# Side-chain swaps in an antibody Fv modelled against an acyl-CoA thioesterase

## The starting design

The binder was an antibody Fv with a heavy chain (HC) and a light chain (LC), and the target was an acyl-CoA thioesterase from Flavobacteriales, possibly a single domain of it. All structures and binding outcomes here were predicted by computation, and none was measured.

Target: MNYTSDKIKVRYNETDQMGIVHHSNYLKFFELARIEWLEKLNMPYEEIESNNIILPVVKCELKFIKPLIFGDIFFIKVFCSKKPTSTIEFTYEIFNDKNEITTEGKTSLAFVDSLTRKPLRCPNMIGKLFE

Starting design: VH: QVQLTESGPGLVAPSQSLSITCTVSGFSLTSADVHWVRQPPGKGLEWLVVIWGTGKAYYNSALKSRLSISKDNSKSQVFLKMNSLQTDDTAMYYCARGNQGNYWGQGTTLTVSS VL: DIELTQSPATLSVTPGDSVSLSCRASQSIRRYVHWYQQKSHESPRLLIKYANELESGIPSRFSGSGSGTDFTLSINSVETEDFGMYFCQQDLTYPYTFGGGTKLEIK

Predicted structure:
């Protein structure tokens, strides 16, 4: 299962003094893309959180292939290829406006009860989206 | 079990409008992406449009001015409308679920002829 | 739009032969290519996703390879049920596009 994000433009505050996107901002790009996908599936984070579920990132991986710079336009392919269990794993690929790969990424998010702070199994309302 | 079933008018005169329905079962339209794809007789497949759970749609730009898609989540139905039909709109029309397992309907034939 | 070009248009083989079908993209699509089978009067059936991932329930005689612009669907020891049309499809960007197809027919 995959999702193509809407086009995104690199902002000035996302770049370092050389105009290159600072590596920490890629995690924000990944978050933007997975939230956008869930919204399109009618499961925004607000809905998840109103059911006392939070999704902390517990692991991330990045591979930088080609830099993004200020003013670049890009999009993100997001994958969920494994059925969620106690975690949900998203894989990401970022493409510039020439459809060249720039970045690969992966995040694993845990399901946590926001009131008790204890781990959960994947809630049915989320699991049905990716099975 | 996931099922998609297309239904439509079969035969339509040129310049008129088409309305085709995709009825789904075994999943909710509120949490799925549904696509329309057509196939002219003896030819390849042409992707037309996708509608997401929120109702957000993305159209093939070549047909965008003539296409509209909508849905009724409570009836489990997706509706494809196409205006200003021409004879080259004659095709098999399929609805399909793109993510969460790839499922296609059996298709419904549209013939555009005087 | 990303154009997919399939070759050959027709492939005539005897059951038991092994074959390869080609799909070429007009620009790089990395692994965002999927292969479908369509038998006469049937809807398309997904065989291979993301260039090389076999779909659940598809026989292991089907395999996919390639990355970038050049992709291959391979059928090891064609069976009589394998005759029909084969399409590649890309979903890197909208609009999604299909190749023109390869007809696999009995010799």
């Amino acid at each position: 299962m995959n999702y193509t994000s809407d086009k995104i433009k690199v902002r000035y505050n996302e770049t370092d003094q050389m105009g290159i996107v600072h590596h920490s901002n890629y995690l924000k790009f990944f978050e933007l893309a997975r939230i956008e996908w869930l919204e399109k599936l009618n499961m925004p984070y607000e809905e998840i959180e109103s059911n006392n579920i939070i999704l902390p990132v517990v692991k991330c991986e990045l591979k930088f292939i080609k830099p993004l710079i200020f003013g670049d336009i890009f999009f993100i392919k997001v994958f969920c290829s494994k059925k969620p269990t106690s975690t949900i794993e998203f894989t990401y690929e970022i493409f510039n406006d020439k459809n060249e790969i720039t970045t690969e990424g992966k995040t694993s998010l845990a399901f946590v009860d926001s009131l008790t702070r204890k781990p959960l199994r994947c809630p049915n309302m989320i699991g049905k989206l990716f099975e | 079990q996931v099922q998609l079933t297309e239904s439509g008018p079969g035969l339509v005169a040129p310049s008129q409008s088409l309305s085709i329905t995709c009825t789904v079962s075994g999943f909710s339209l509120t949490s799925a992406d549904v696509h329309w794809v057509r196939q002219p007789p003896g030819k390849g497949l042409e992707w037309l449009v996708v509608i997401w759970g929120t109702g957000k749609a993305y159209y093939n730009s070549a047909l965008k001015s003539r296409l509209s898609i909508s849905k009724d989540n409570s009836k489990s139905q997706v509706f494809l409308k196409m205006n200003s039909l021409q004879t080259d709109d004659t095709a098999m029309y399929y609805c399909a679920r793109g993510n969460q397992g790839n499922y296609w309907g059996q298709g419904t034939t549209l013939t555009v002829s005087s | 739009d990303i154009e997919l070009t399939q070759s050959p248009a027709t492939l005539s083989v005897t059951p038991g032969d092994s074959v390869s079908l080609s799909c070429r993209a007009s620009q790089s699509i990395r692994r965002y290519v999927h292969w479908y089978q369509q038998k006469s009067h049937e809807s398309p059936r997904l065989l291979i996703k993301y260039a090389n991932e076999l779909e659940s329930g598809i026989p292991s005689r089907f395999s996919g390879s390639g990355s970038g612009t050049d992709f291959t669907l391979s059928i090891n020891s064609v069976e009589t049920e394998d005759f029909g049309m084969y399409f590649c499809q890309q979903d890197l960007t909208y609009p999604y596009t299909f190749g023109g197809g390869t007809k696999l027919e009995i010799k």

Numbering runs sequentially along each chain, not by an antibody scheme. Binder residues carry HC or LC, and all others belong to the target.

The LC lay across the target's strands. LC Arg30 and LC Arg31 paired with glutamates, while LC Tyr32, LC Tyr50 and LC Leu92 packed against a patch formed by Phe75, Lys77, Phe79 and Phe95. CDR-H2 met Tyr3, Asp6 and the helix residue Lys40, and CDR-H3 reached Met1 and the backbone of Leu129. Each new design was made from the best design so far and compared with it.

## CDR-L3 and CDR-H2

The first swap was LC D91V, in CDR-L3. The aspartate had hydrogen-bonded to Asn2 and, through its backbone, to Lys77. Predicted affinity was much lower, and the model could not place the binder with confidence. A nonpolar, branched side chain probably suited these polar surroundings poorly.

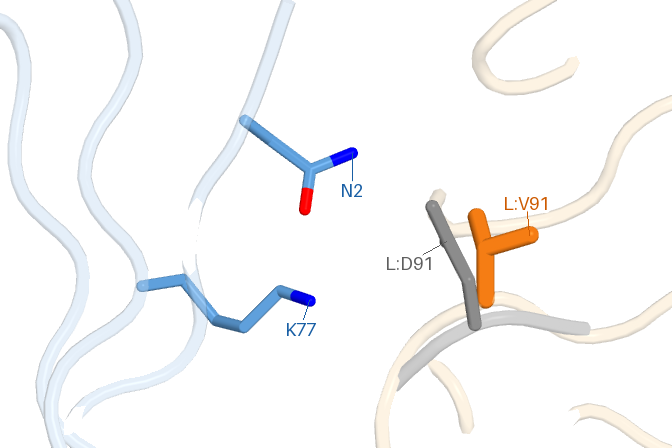
LC D91V laid onto the earlier pose near Asn2 and Lys77, with the old side chain in gray, the new one in orange and target residues in blue. Dashes in these pictures mark polar contacts in a single prediction; the text follows the consensus of the predictions, so the two can differ.

HC T54W replaced a CDR-H2 threonine that rested against Lys40. This design had far lower predicted affinity and no reliable binding position. The large indole ring may have been too bulky for a loop lying so near the helix.

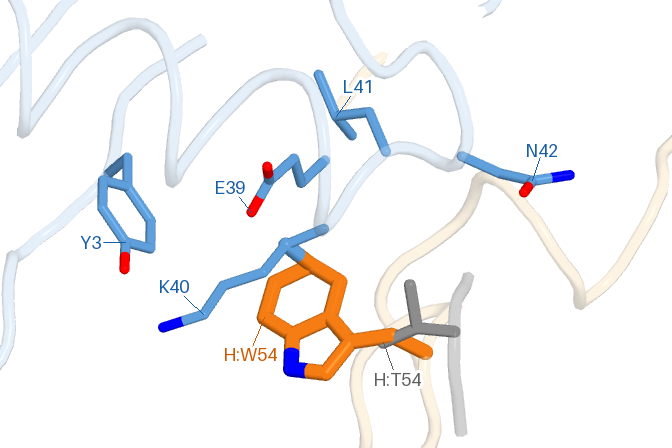
HC T54W with Tyr3, Glu39, Lys40, Leu41 and Asn42.

Next door, HC G53E changed a glycine whose backbone hydrogen-bonded to that of Lys40. Predicted affinity again came out much lower, with the arrangement of the complex uncertain. Although glutamate can pair with lysine, the close backbone approach may have left no room for a side chain.

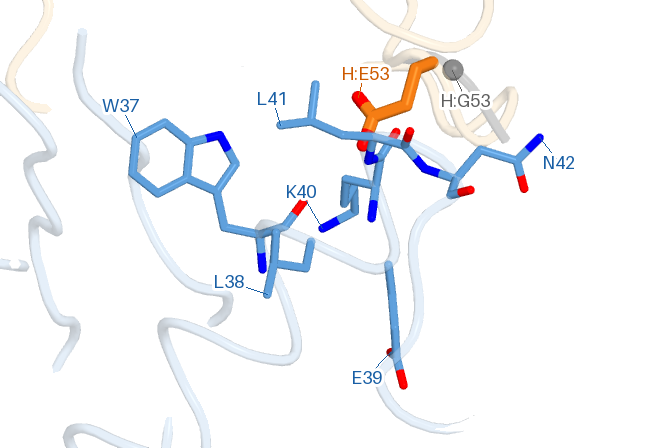
HC G53E laid onto the earlier pose, beside the target stretch from Trp37 to Asn42.

HC Trp52 packed against both Tyr3 and Lys40, and the next design carried HC W52H. Its predicted affinity was lower. The histidine kept the Lys40 contact but lost Tyr3, and HC Lys56 now sat near the like charge of Lys40. The smaller ring apparently gave up packing without gaining a compensating bond.

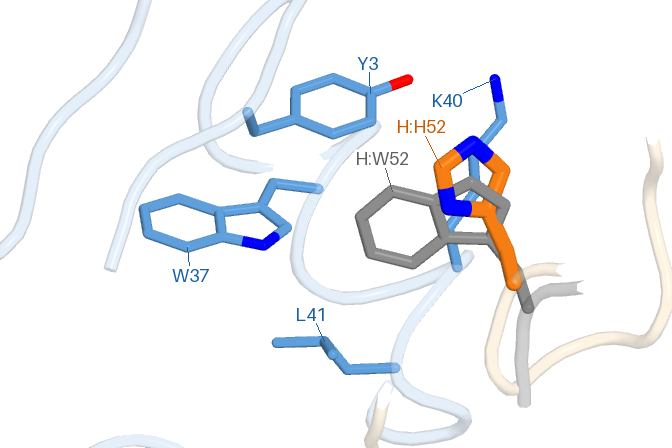
HC W52H with Tyr3, Trp37, Lys40 and Leu41.

LC D91L returned to the aspartate that bonded to Asn2 and Lys77. The result was a much lower predicted affinity, with no dependable placement. Leucine is close to aspartate in size and shape, so the loss of charge and polarity was a likelier cause than bulk.

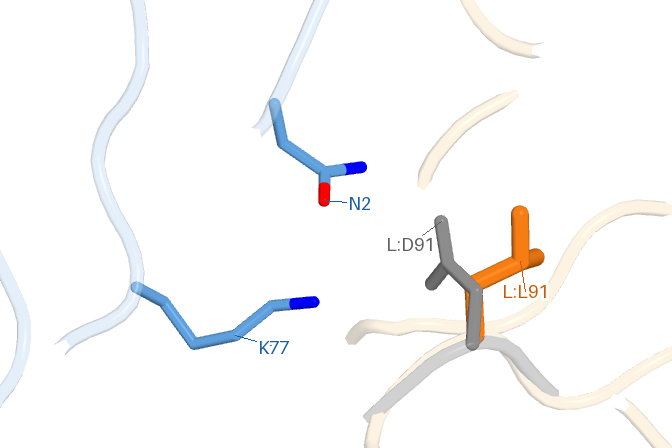
LC D91L laid onto the earlier pose, near Asn2 and Lys77.

HC G53L put a nonpolar side chain on the glycine that met the Lys40 backbone. Predicted affinity was far lower, and no convincing complex emerged. Since glutamate and leucine fared alike, the position probably needed the small size or backbone freedom of glycine.

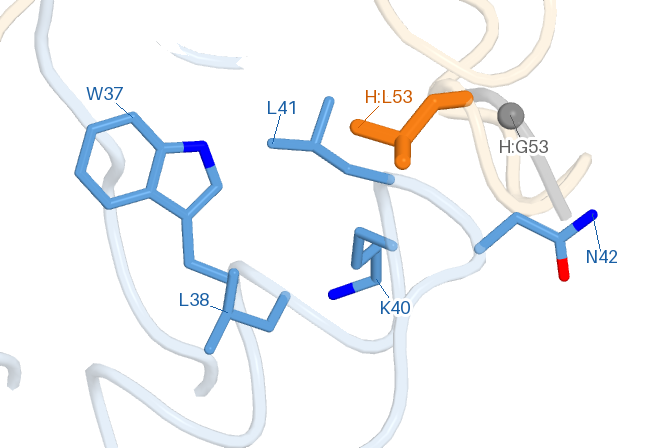
HC G53L laid onto the earlier pose, near Trp37, Leu38, Lys40, Leu41 and Asn42.

## The LC loops over the strands

One design combined LC R31G in CDR-L1 with LC Y96M in CDR-L3. The arginine had formed a salt bridge with Glu93, whereas the tyrosine only grazed Thr4. Together the swaps gave much lower predicted affinity. Neither new residue held a consistent contact with the target. The lost salt bridge was a plausible cause, but the swaps were not tested separately.

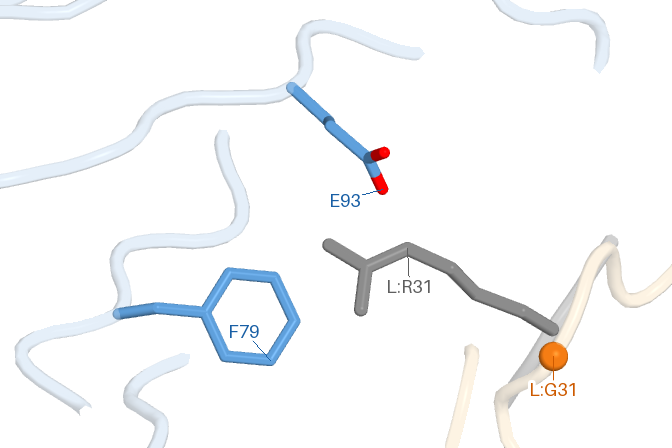
LC R31G with Phe79 and Glu93.

LC Y50R and LC L92P were also made together. The CDR-L2 tyrosine had bonded to Asn2 and packed against Phe79, and the CDR-L3 leucine had touched Phe75, Lys77, Phe95 and Asn99. Predicted affinity was far lower, and the binder's position was unresolved. Arginine put a charge beside the aromatic patch and proline restricted the loop backbone, so either could have been responsible.

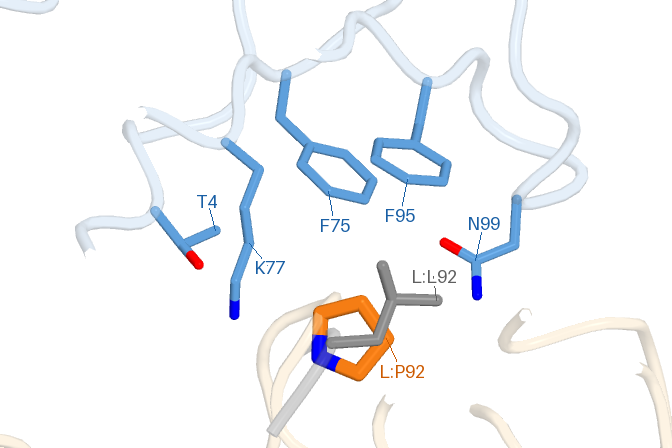
LC L92P with Thr4, Phe75, Lys77, Phe95 and Asn99.

## Around the target's N-terminal segment

HC W52R exchanged the tryptophan that lay against Tyr3 and Lys40 for a long, positive side chain. Predicted affinity was higher, and this became the best design so far. The arginine hydrogen-bonded to the Thr4 backbone and formed a salt bridge with Asp6. These bonds, which histidine had not made, appeared to outweigh both the lost packing and the nearby positive charge of Lys40.

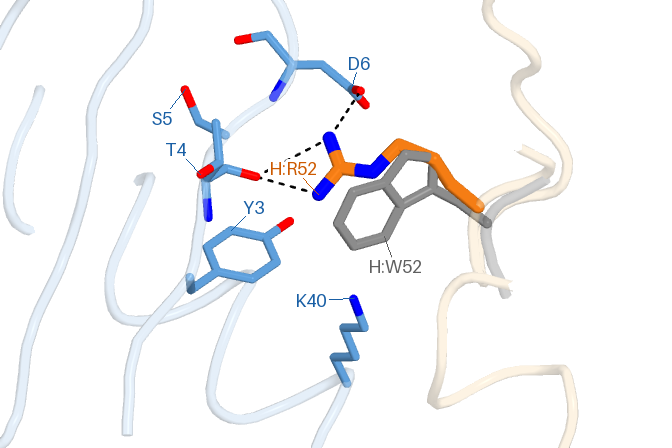
HC W52R, with the old binder laid onto the new pose, beside Tyr3, Thr4, Ser5, Asp6 and Lys40.

The next design added HC T54N and LC T93S. At this stage HC Thr54 only brushed Asp6, while LC Thr93 in CDR-L3 packed against Phe75 and Asn99. The pair gave higher predicted affinity, and both swaps were carried forward with HC W52R. HC Asn54 hydrogen-bonded to Asp6, and LC Ser93 kept the Phe75 contact while bonding to Asn99. Each compact polar residue seemed to fit its partner, though the gain could not be assigned to either alone.

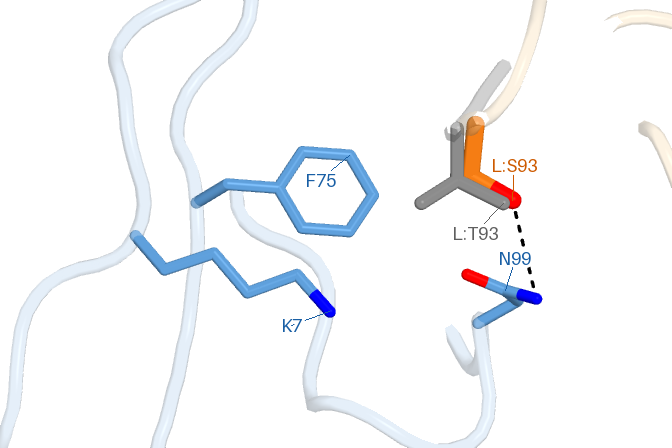
LC T93S with Lys7, Phe75 and Asn99.

## CDR-L1, CDR-L3 and CDR-H1

LC R31P was then paired with LC D91V. In the best design so far, the arginine lay against Phe79 and formed a salt bridge with Glu93, and the aspartate's backbone bonded to Lys77. Predicted affinity was much lower, with no trustworthy pose. The valine had been enough to cause a similar result in the starting design, so the proline's share remained unknown.

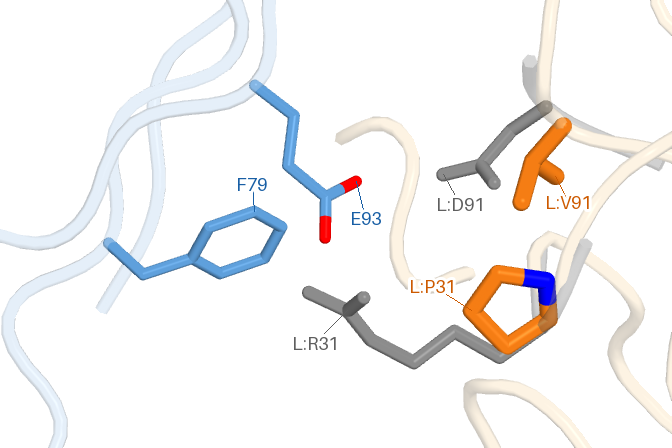
LC R31P and LC D91V laid onto the earlier pose, with Phe79 and Glu93 drawn.

In CDR-H1, HC Asp33 now formed a salt bridge with Lys40, a contact absent from the starting design. The swap HC D33Y left predicted affinity far lower and the docking uncertain. Tyrosine removed the negative charge and added bulk, and either change could have disturbed the fit.

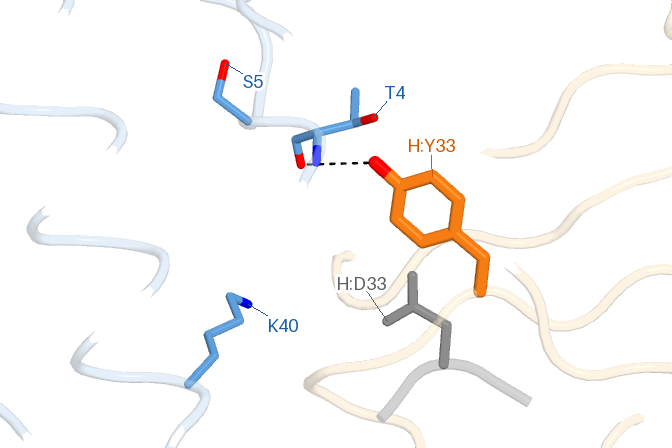
HC D33Y with Thr4, Ser5 and Lys40.

LC D91Y placed an aromatic ring on the residue whose backbone bonded to Lys77. This design also had much lower predicted affinity and could not be positioned reliably. The contacts did not explain why, as the aspartate side chain no longer bonded to Asn2 in the best design so far. Taken with valine and leucine, the result suggested that its charge or polarity helped to shape the loop.

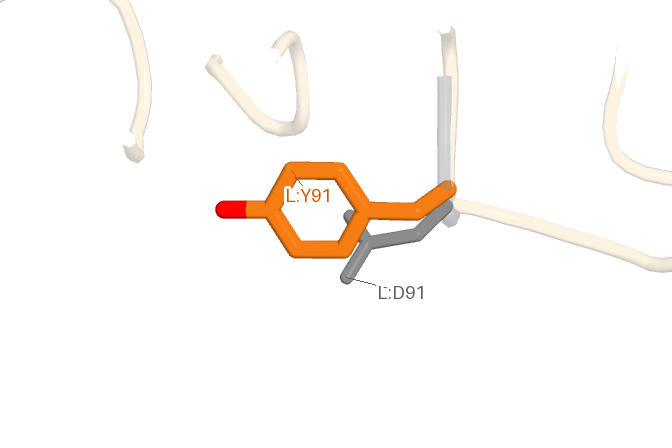
LC D91Y laid onto the earlier pose, with no target residue close enough to be drawn.

HC D33N replaced the aspartate paired with Lys40 by its neutral amide. Predicted affinity was far lower, and the model settled on no clear binding mode. Because asparagine is nearly the same size, the missing charge was the simplest explanation for both swaps at this position.

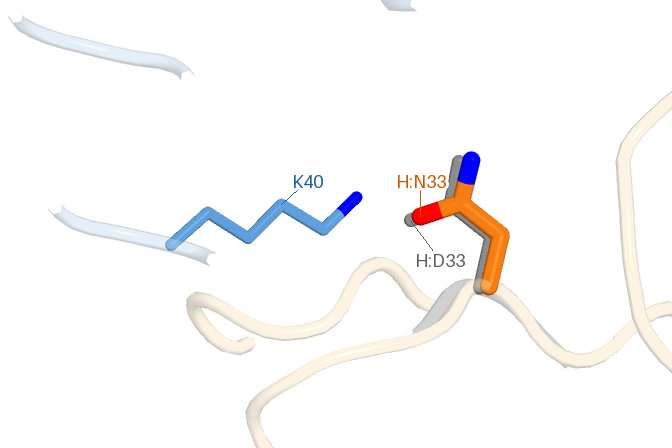
HC D33N laid onto the earlier pose, near Lys40.

## The charged edges and the aromatic patch

HC R52V was combined with LC R30K. HC Arg52 had bonded to Thr4 and Asp6, while LC Arg30 had formed salt bridges with Glu93 and Glu104 and packed against Phe95 and Ile101. The combination had much lower predicted affinity and yielded no credible complex. Valine could not reproduce the polar bonds, and lysine kept the charge but lacked arginine's broad guanidinium group. Their separate effects were not resolved.

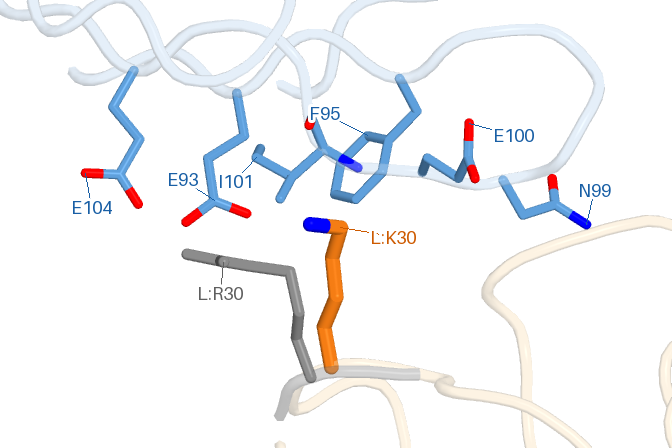
LC R30K laid onto the earlier pose, near Glu93, Phe95, Ile101 and Glu104.

LC L92I changed a leucine that packed against Phe95 and Asn99 and bonded to Lys77 through its backbone. Predicted affinity was lower. The isoleucine kept all these contacts, so they did not account for the difference. Branching nearer the backbone may have fitted the loop less well.

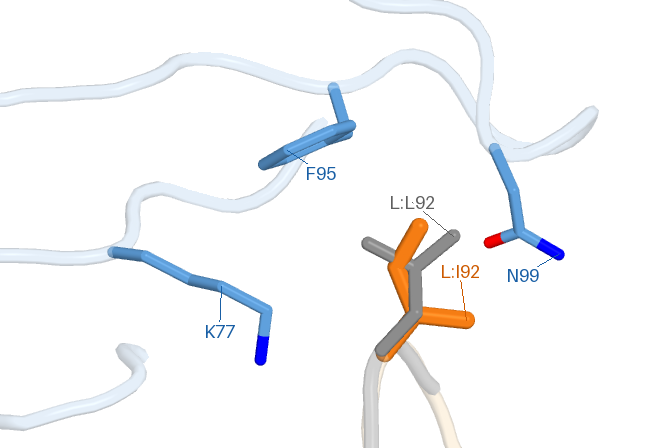
LC L92I with Lys77, Phe95 and Asn99.

## The final design

The best design overall carried HC W52R, HC T54N and LC T93S. Its predicted affinity was much higher than that of the starting design, and its interface was modelled with moderate confidence.

Final design: VH: QVQLTESGPGLVAPSQSLSITCTVSGFSLTSADVHWVRQPPGKGLEWLVVIRGNGKAYYNSALKSRLSISKDNSKSQVFLKMNSLQTDDTAMYYCARGNQGNYWGQGTTLTVSS VL: DIELTQSPATLSVTPGDSVSLSCRASQSIRRYVHWYQQKSHESPRLLIKYANELESGIPSRFSGSGSGTDFTLSINSVETEDFGMYFCQQDLSYPYTFGGGTKLEIK

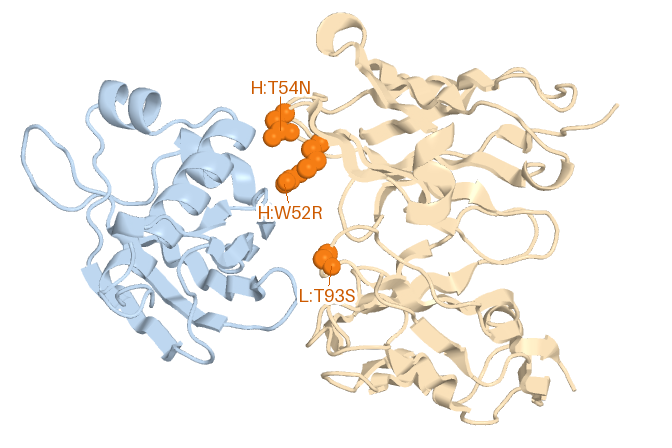
The whole final complex, with the target in pale blue, the binder in pale orange and the side chains that differ from the start as orange spheres.

## What the target wants from a binder

On the HC side, the predictions favored complementary charges and hydrogen bonds. Asp6 was met by arginine at HC 52, supported by asparagine at HC 54 and tyrosine at HC 58, and Lys40 called for a negative charge at HC 33.

On the LC side, the favored design kept arginines at LC 30 and LC 31 facing the glutamates, and tyrosines at LC 32 and LC 50 over the aromatic patch. These choices rested on contacts and paired swaps rather than single changes. CDR-L3 did best with aspartate at LC 91, leucine at LC 92 and, within the pair tested, serine at LC 93.

The predictions argued against a neutral residue at HC 33, histidine at HC 52, nonpolar or aromatic residues at LC 91 and isoleucine at LC 92. In the starting design, they also disfavored replacing the glycine at HC 53 or adding bulk at HC 54.